The target was Phage related protein.

Target sequence: MSLSEQYRRDEELNARLTILKAVHEEHDHQLNDILIQKRLDYFGHRKSKDWVRTQLRAMADLGVFTLREIGTAMVAEITETGIDHVERRTIIEGIARPGAAR

Starting binder sequence: GAKLNEGETEFEFRRRTGSGTPAQRAVDDIKFALFDIDKALFKTAEKLQELAEANGGDPELVKAYEKAQKHAEDTDAAHTKITRKLEKWLAKQR

In silico complex, binder last:
Amino acid sequence: MSLSEQYRRDEELNARLTILKAVHEEHDHQLNDILIQKRLDYFGHRKSKDWVRTQLRAMADLGVFTLREIGTAMVAEITETGIDHVERRTIIEGIARPGAAR
Amino acid sequence: GAKLNEGETEFEFRRRTGSGTPAQRAVDDIKFALFDIDKALFKTAEKLQELAEANGGDPELVKAYEKAQKHAEDTDAAHTKITRKLEKWLAKQR
């Protein structure tokens, strides 16, 4: 694996953590793909809607989200497993580990 | 000192460590405020769409959804311009 491929992998893992935290922060623990894309874009991960949807499906396969569709939007809801990862009670391979420092 | 992790953006670093200049932190705060407005507008449109679907595509509910969605999209476009200007302004402060 080249250094550029490793950087893209690391960015992907950090973007997934950002997505997971963004959904966790919601009162209803839900956020759709349009808003996830905007959250990422405002804060340094400029990604397409298709890229975001691919990540959401992969994260659902990892067990950290359930997904439902409303019209053309995909809504992610964080699971207990996803919350456990954000709160450092478990390690989910494929998502960056949350920082320990406050 | 904390260091930037592999693949971490500068924003993610500042959130994790509490670092950044006062100007940088203020811009981050403005971006979060704009995102909170975006969330409210898009979630409103989402609820209207759900309501329309639950009521057999009632034409009045579909119209309400379409107006809310258009408003959310127009507002998002304006917010994107604001954030790009703020980012450009920050780059000049170096």
């Amino acid at each position: 694996m080249s250094l550029s491929e490793q950087y893209r992998r690391d960015e992907e893992l950090n973007a997934r953590l950002t997505i997971l935290k963004a959904v966790h922060e919601e009162h209803d623990h839900q956020l759709n793909d349009i808003l996830i894309q905007k959250r990422l874009d405002y804060f340094g991960h400029r990604k397409s809607k298709d890229w975001v949807r691919t990540q959401l499906r992969a994260m659902a396969d990892l067990g950290v989200f359930t997904l439902r569709e409303i019209g053309t939007a995909m809504v992610a809801e964080i699971t207990e497993t996803g919350i456990d990862h954000v709160e450092r009670r478990t390690i989910i391979e494929g998502i960056a580990r949350p920082g320990a420092a406050r | 000192g904390a260091k930037l992790n592999e693949g971490e953006t500068e924003f993610e670093f500042r959130r994790r460590t509490g670092s950044g200049t006062p100007a940088q932190r203020a811009v981050d705060d403005i971006k979060f405020a704009l995102f909170d407005i975006d969330k409210a507008l898009f979630k409103t449109a989402e609820k209207l769409q759900e309501l329309a679907e639950a009521n057999g595509g009632d034409p009045e509910l579909v119209k309400a959804y379409e107006k809310a969605q258009k408003h959310a999209e127009d507002t998002d476009a304006a917010h994107t311009k604001i954030t790009r200007k703020l980012e450009k302004w920050l780059a000049k402060q170096r």

Every structure and outcome described here came from computational prediction, not from measurement.

In round 1, Lys39→Trp in the binder's second helix lowered predicted affinity. The lysine had formed a salt bridge with target Glu26 while lying against Leu31 and Leu35. Tryptophan still touched Leu35 and hydrogen-bonded to Glu26, but gave up the charge pairing and the Leu31 contact. Lysine probably suited this mixed surface because it carries a positive tip on a flexible hydrocarbon stem.

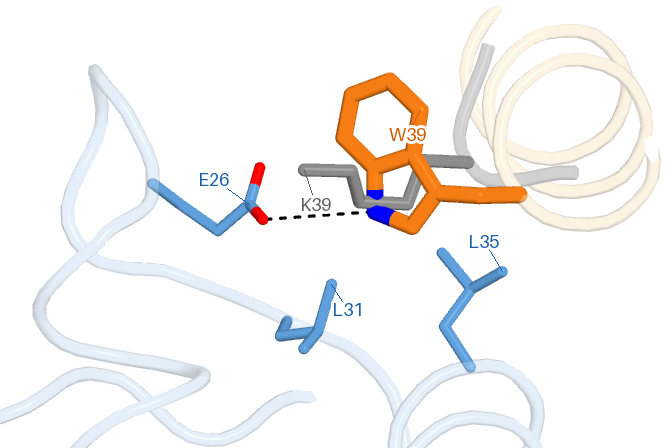
Binder Lys39→Trp, with the old side chain in gray, the new one in orange, and target Glu26, Leu31 and Leu35 in blue. The close-ups each come from a single predicted structure, whose polar contacts are dashed; only those that persist from model to model count as bonds in the text.

Round 2 made Lys43→Ile, one turn along the same helix, and the design was predicted to bind worse. Lys43 had paired with target Glu26 and Asp28 and hydrogen-bonded to the backbone of Gln30. Isoleucine could offer only nonpolar contact with target Leu35, apparently a poor exchange beside an acidic loop.

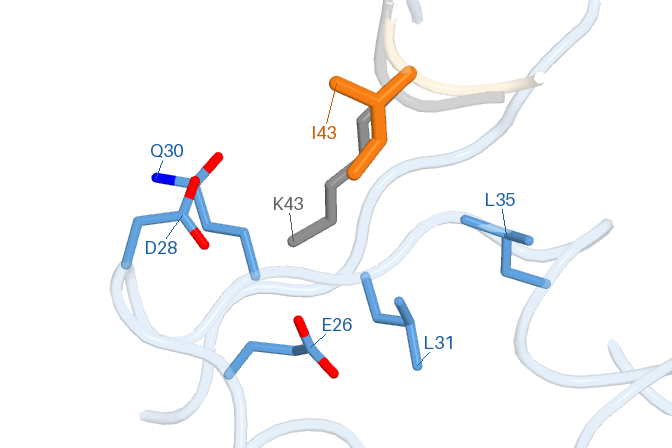
Binder Lys43→Ile with target Glu26, Asp28, Gln30, Leu31 and Leu35.

Round 3 combined Gly7→Gln in the binder's N-terminal loop with Phe42→Asp in its second helix, and scored below the parent sequence. Position 7 only grazed the target with either residue. Phe42 had rested on target Ile34, Leu35 and Lys38, whereas aspartate kept just Leu35 and added a hydrogen bond to Asn32. Losing the ring from a hydrophobic patch was a plausible cause, though the substitutions were not tested separately.

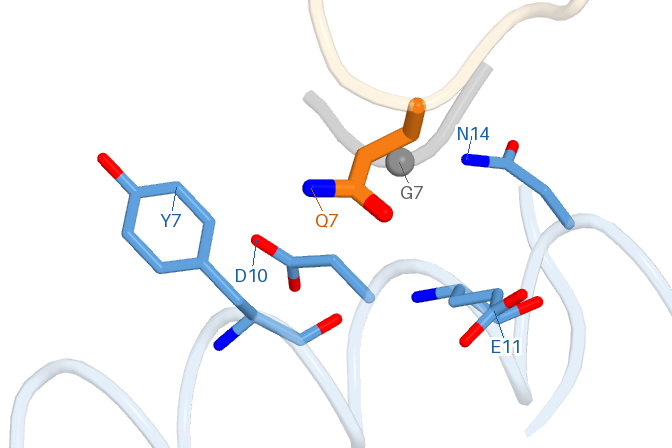
Binder Gly7→Gln with target Tyr7, Asp10, Glu11 and Asn14.

With Arg84→Lys in the binder's third helix, round 4 left predicted binding essentially unchanged. Arginine had formed a salt bridge with target Asp41 but also sat near the like charge of target Arg46. Lysine made no lasting contact, so an attraction and a repulsion may have disappeared together. The starting design remained the parent sequence.

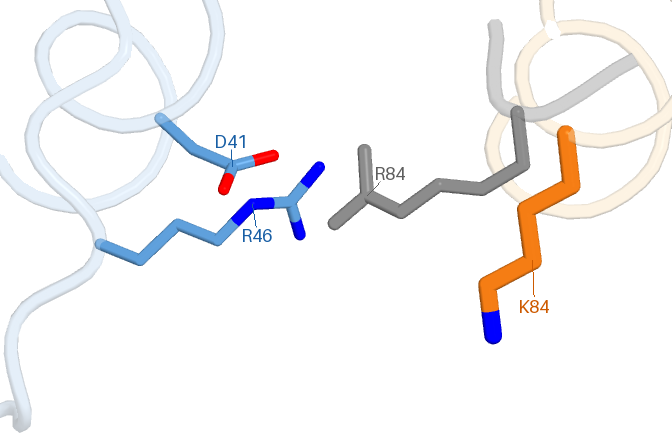
Binder Arg84→Lys with target Asp41 and Arg46.

Round 5 introduced Phe11→Glu in the binder's first helix, and predicted affinity rose sharply. Phenylalanine had leaned on target Phe43, while glutamate lay against target Tyr42, and the binder shifted on the surface. In the new pose, binder Asp38 lost its hydrogen bond to target Tyr42 but formed a salt bridge with target Lys38, and binder Glu6 gained a backbone hydrogen bond with target Lys21. Glu11 made no salt bridge of its own, so the benefit may have come from this wider rearrangement. The variant became the parent sequence.

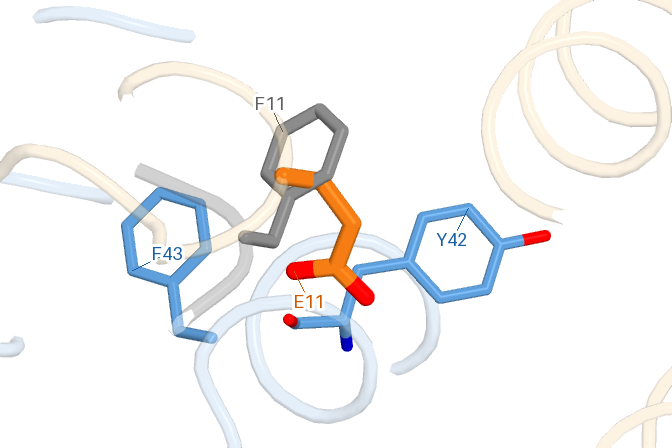
Binder Phe11→Glu with target Tyr42 and Phe43, the old binder overlaid on the new pose.

In round 6, Phe35→Met in the binder's second helix and Glu73→Arg in its third reduced predicted binding. Methionine kept the ring's contacts with target Lys38 and Tyr42 but touched Arg39 in place of Leu35. Glu73 had hydrogen-bonded to target Thr72, and arginine abandoned that partner and sat near the like charge of target Lys49. Either change could have been responsible.

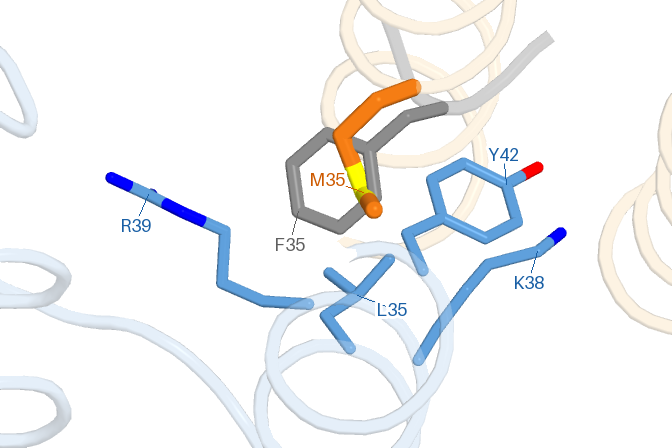
Binder Phe35→Met with target Leu35, Lys38, Arg39 and Tyr42.

Round 7 paired Lys31→Tyr in the binder's second helix with Asp76→Lys in its third, and predicted affinity fell steeply. Lys31 had lain against target Tyr42, but tyrosine merely brushed target Arg39. Asp76 had held target Lys38 through a salt bridge and a backbone hydrogen bond, both of which vanished, and the pose moved. Reversing a charge opposite a lysine was probably costly, although its share of the loss was not isolated.

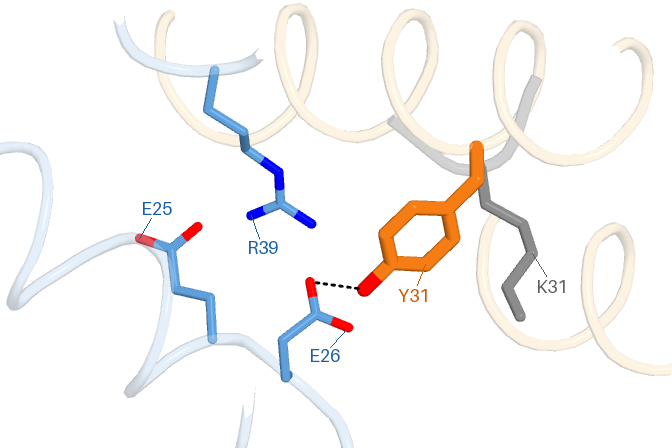
Binder Lys31→Tyr with target Glu25, Glu26 and Arg39, the old binder overlaid on the new pose.

The round 8 substitution, Thr80→Ile in the binder's third helix, scored below the parent sequence. Threonine had hydrogen-bonded to target Lys38, and isoleucine, lacking a hydroxyl, found no stable partner. The binder also shifted, and its Glu12 lost a salt bridge with target Arg39. This suggested that a small polar group suited the site better than added hydrophobic bulk.

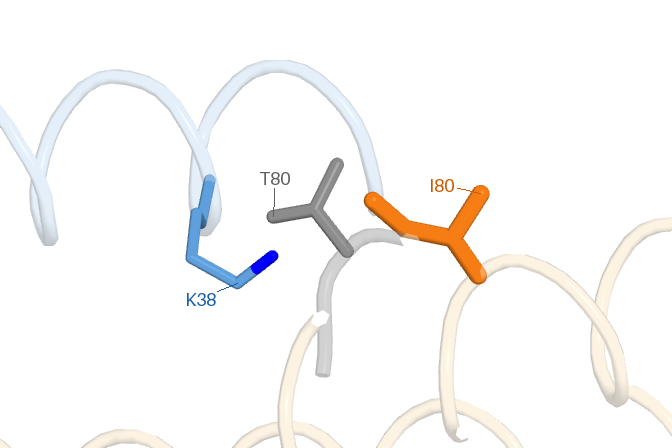
Binder Thr80→Ile with target Lys38.

Round 9 brought together Phe42→Lys in the binder's second helix and Asp76→Glu in its third, and the design was predicted to bind far worse. In the parent sequence, Phe42 had covered target Ile34 and Leu35, and Asp76 had paired with target Lys38. The variant could not be placed reliably on the target, so its contacts were unknown. As in round 3, a charge replacing the ring was a reasonable suspect, but again it did not come alone.

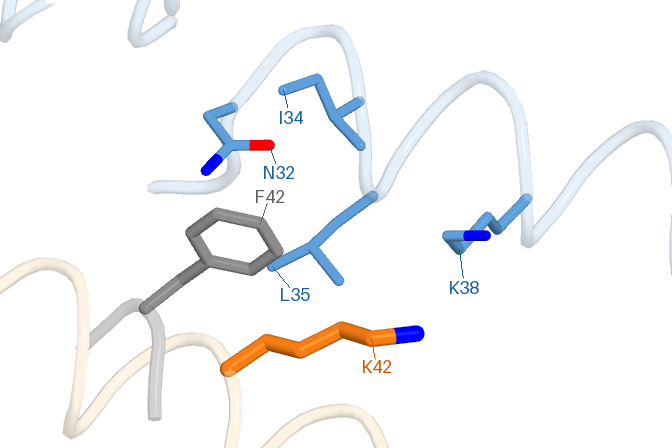
Binder Phe42→Lys with target Asn32, Ile34, Leu35 and Lys38.

In round 10, Gln49→Tyr in the binder's second helix scored about level with the parent sequence. Glutamine had hydrogen-bonded to target Arg68 and the backbone of Glu69 while touching Ile70. Tyrosine lay across target Ile70 and Gly71 instead, apparently an even trade of hydrogen bonds for packing. The parent sequence stayed as it was.

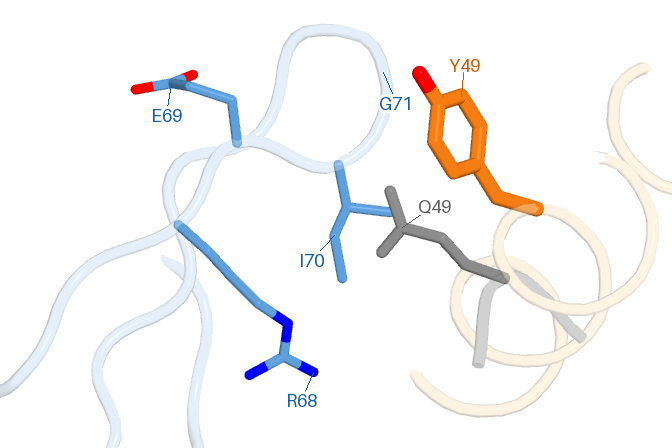
Binder Gln49→Tyr with target Arg68, Glu69, Ile70 and Gly71.

Round 11 made Phe35→Ser in the binder's second helix and Arg84→His in its third, and predicted binding was greatly reduced. Neither new residue kept a regular hold on the target. Serine was too small to replace the ring against target Leu35, Lys38 and Tyr42, and histidine lost the salt bridge to target Asp41. Since position 84 had shed its contacts harmlessly in round 4, Phe35 seemed the more important loss, though that comparison involved an earlier parent sequence.

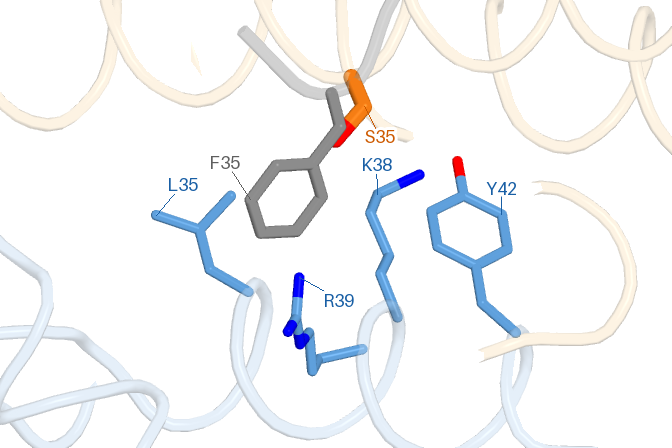
Binder Phe35→Ser with target Leu35, Lys38, Arg39 and Tyr42.

Round 12 combined Asn5→Glu in the binder's N-terminal loop with Gln49→Tyr, and predicted binding improved. Tyr49 again lay on target Ile70 and Gly71. Asn5 had lacked a consistent partner, and Glu5 only skimmed the target's tail from Gly99 to Arg102, but its neighbors engaged that tail. Binder Leu4 and Glu6 formed backbone-to-backbone hydrogen bonds with target Arg102 and Ala100, respectively, and Glu6 also settled against target Ala96. Because Gln49→Tyr alone had been neutral, the gain pointed to Glu5, by itself or together with the tyrosine. Its negative charge may have drawn the loop toward the arginine-bearing tail. Both substitutions entered the parent sequence.

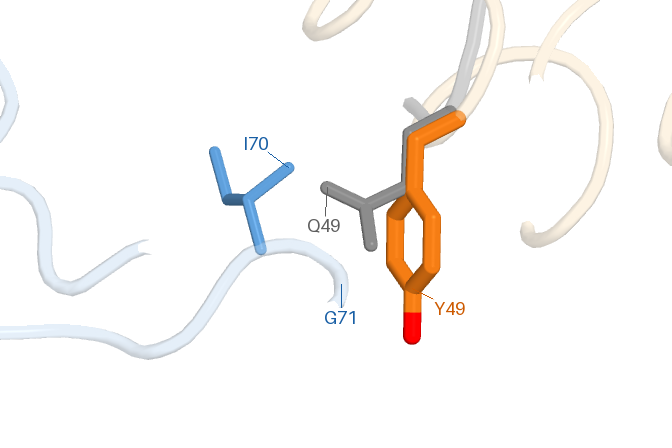
Binder Gln49→Tyr with target Ile70 and Gly71, the old binder overlaid on the new pose.

In round 13, Leu34→Gln in the binder's second helix made no appreciable difference to predicted affinity. Leucine had scarcely reached target Tyr42, whereas glutamine pressed against it and formed a hydrogen bond. Binder Phe35 meanwhile lost its contact with that tyrosine, perhaps cancelling the gain, and the substitution was not kept.

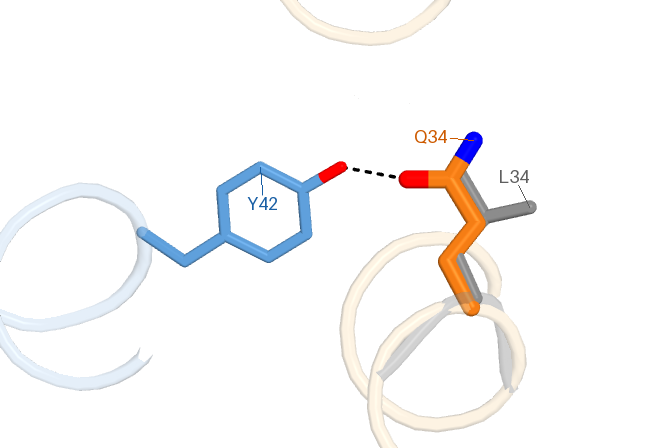
Binder Leu34→Gln with target Tyr42.

Round 14 tried Gly7→Asp in the binder's loop with His79→Asn in its third helix, and predicted affinity fell. Glycine had made backbone hydrogen bonds to target Asn14 and Thr18. Aspartate replaced these with packing against target Leu17 and a salt bridge to Lys21, while binder Glu6 slipped off target Ala96 and Arg102. Position 79 was marginal to the interface before and after. A disturbed loop may have outweighed the new salt bridge, although an effect of Asn79 could not be excluded.

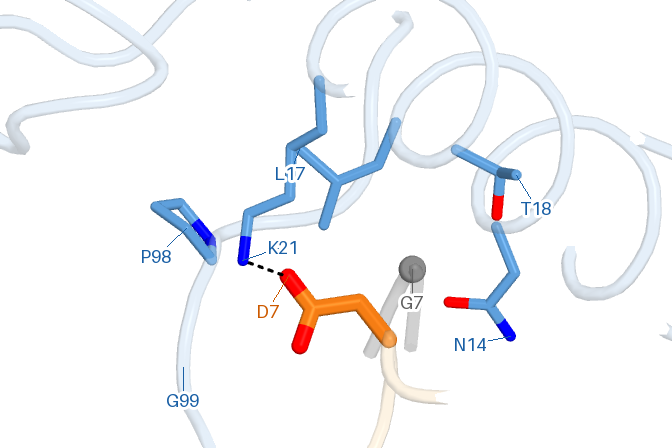
Binder Gly7→Asp with target Asn14, Leu17, Thr18 and Lys21.

In round 15, the reversion Glu11→Phe in the binder's first helix, together with Asp76→Glu in its third, scored below the parent sequence. The direct contacts did not explain this, since position 11 still touched target Phe43 and Glu76 preserved the interactions with target Lys38. Farther away, the binder's loop lost contacts with target Thr18, Ala96 and Arg102. The result agreed with round 5 in favoring Glu11, but the longer acid at position 76 might also have contributed.

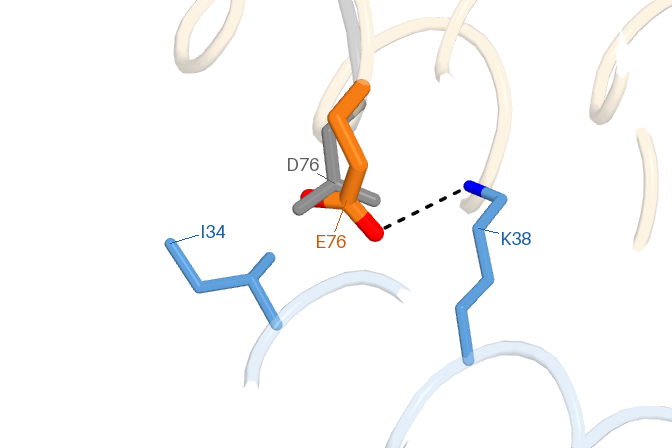
Binder Asp76→Glu with target Ile34 and Lys38.

Round 16 placed Leu34→Tyr in the binder's second helix, and predicted affinity held about steady. The larger ring reached target Tyr42, which leucine had hardly touched, and no other contacts changed. As in round 13, extra contact from this position brought no evident benefit, so leucine stayed.

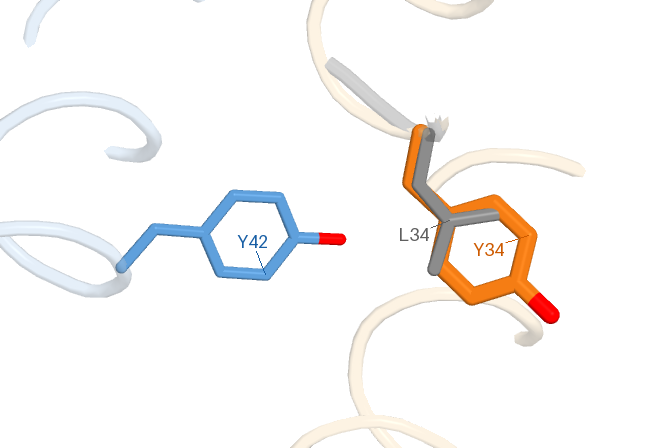
Binder Leu34→Tyr with target Tyr42.

The round 17 design, carrying Glu6→Asp in the binder's loop and Phe35→Arg in its second helix, was predicted to bind worse. The shorter Asp6 let go of target Ala96, Ala100 and Arg102 and made a backbone hydrogen bond with target Lys21. Arg35 exchanged the ring's broad footprint for contact with target Arg39 alone, bringing like charges together. Binder Lys31 and Phe32 also came away from target Phe43. Both substitutions offered plausible reasons for the loss.

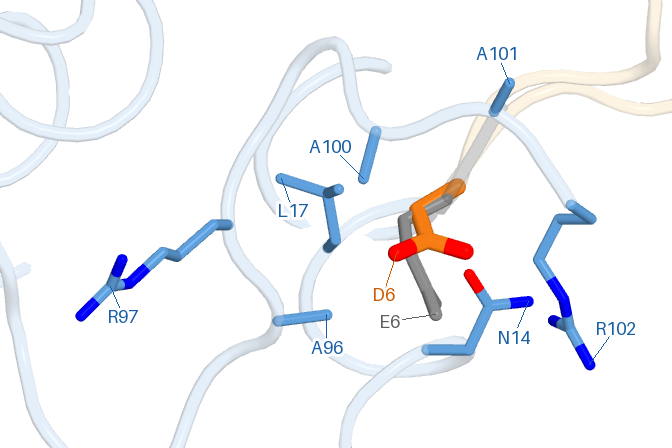
Binder Glu6→Asp with target Asn14, Leu17, Ala96, Ala100 and Arg102.

In round 18, Phe32→Lys in the binder's second helix left predicted binding much the same. Phenylalanine had rested on target Phe43, while lysine made no persistent contact, and binder Lys31 lost touch with Phe43 too. This packing apparently contributed little, and the parent sequence was retained.

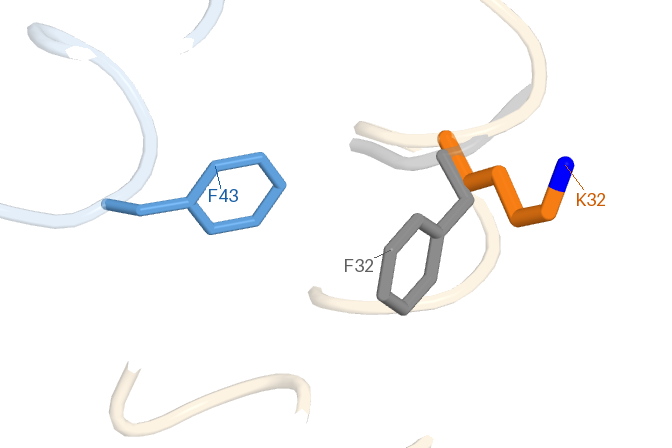
Binder Phe32→Lys with target Phe43.

Round 19 joined Gly7→Asn in the binder's loop to Glu46→Asp in its second helix, and predicted affinity dropped. Asparagine hydrogen-bonded to target Asn14 and touched Leu17, but the glycine's bond to Thr18 was gone, and binder Leu4 and Glu6 lost contacts with the target's tail. Asp46 still touched target Ile70 but no longer hydrogen-bonded to Asn32, perhaps for lack of reach. The two effects could not be separated.

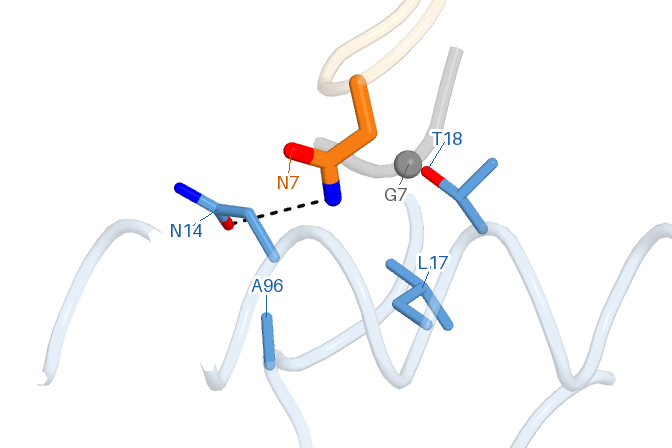
Binder Gly7→Asn with target Asn14, Leu17, Thr18 and Ala96.

The best design overall was that of round 12, which carried Asn5→Glu, Phe11→Glu and Gln49→Tyr. It scored far above the starting binder, and its interface was predicted with confidence.

Final binder sequence: GAKLEEGETEEEFRRRTGSGTPAQRAVDDIKFALFDIDKALFKTAEKLYELAEANGGDPELVKAYEKAQKHAEDTDAAHTKITRKLEKWLAKQR

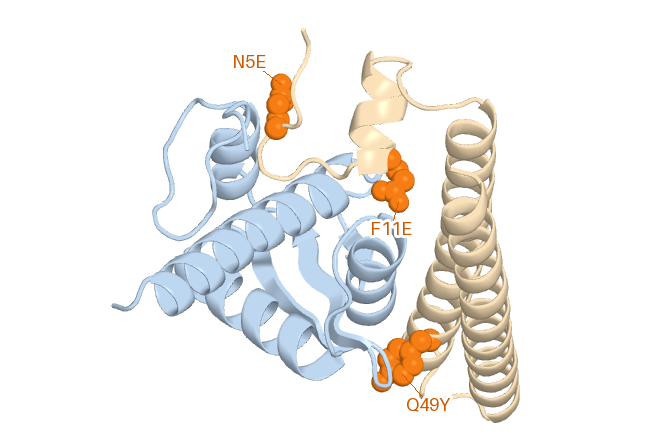
The final complex, with the target in pale blue, the binder in pale orange and the side chains that differ from the start as orange spheres.

Taken together, the predictions favored a binder whose second helix set aromatic rings beside complementary charges. Binder Phe35 and Phe42 covered the target surface formed by Ile34, Leu35, Lys38, Arg39 and Tyr42, and every design that replaced either scored lower, though always with a second substitution present. Single substitutions supported lysines at binder positions 39 and 43, facing the target's acidic Glu26 and Asp28. Around target Lys38, the favored partners were acidic or hydrogen-bonding, namely binder Asp38, Asp76 and Thr80, of which only Thr80 was tested alone.

Near the binder's N terminus, the predictions preferred glutamate to phenylalanine at position 11, along with a loop bearing Glu5, Glu6 and Gly7 that could reach both the target's tail and its Asn14 and Thr18. Binder positions 32, 34, 49 and 84 tolerated the single substitutions tried. The changes to avoid, on this computed evidence, were hydrophobic replacements for binder Lys39, Lys43 or Thr80 and, less certainly because they came in pairs, removal of either central phenylalanine, a positive charge at position 76, or a side chain at position 7.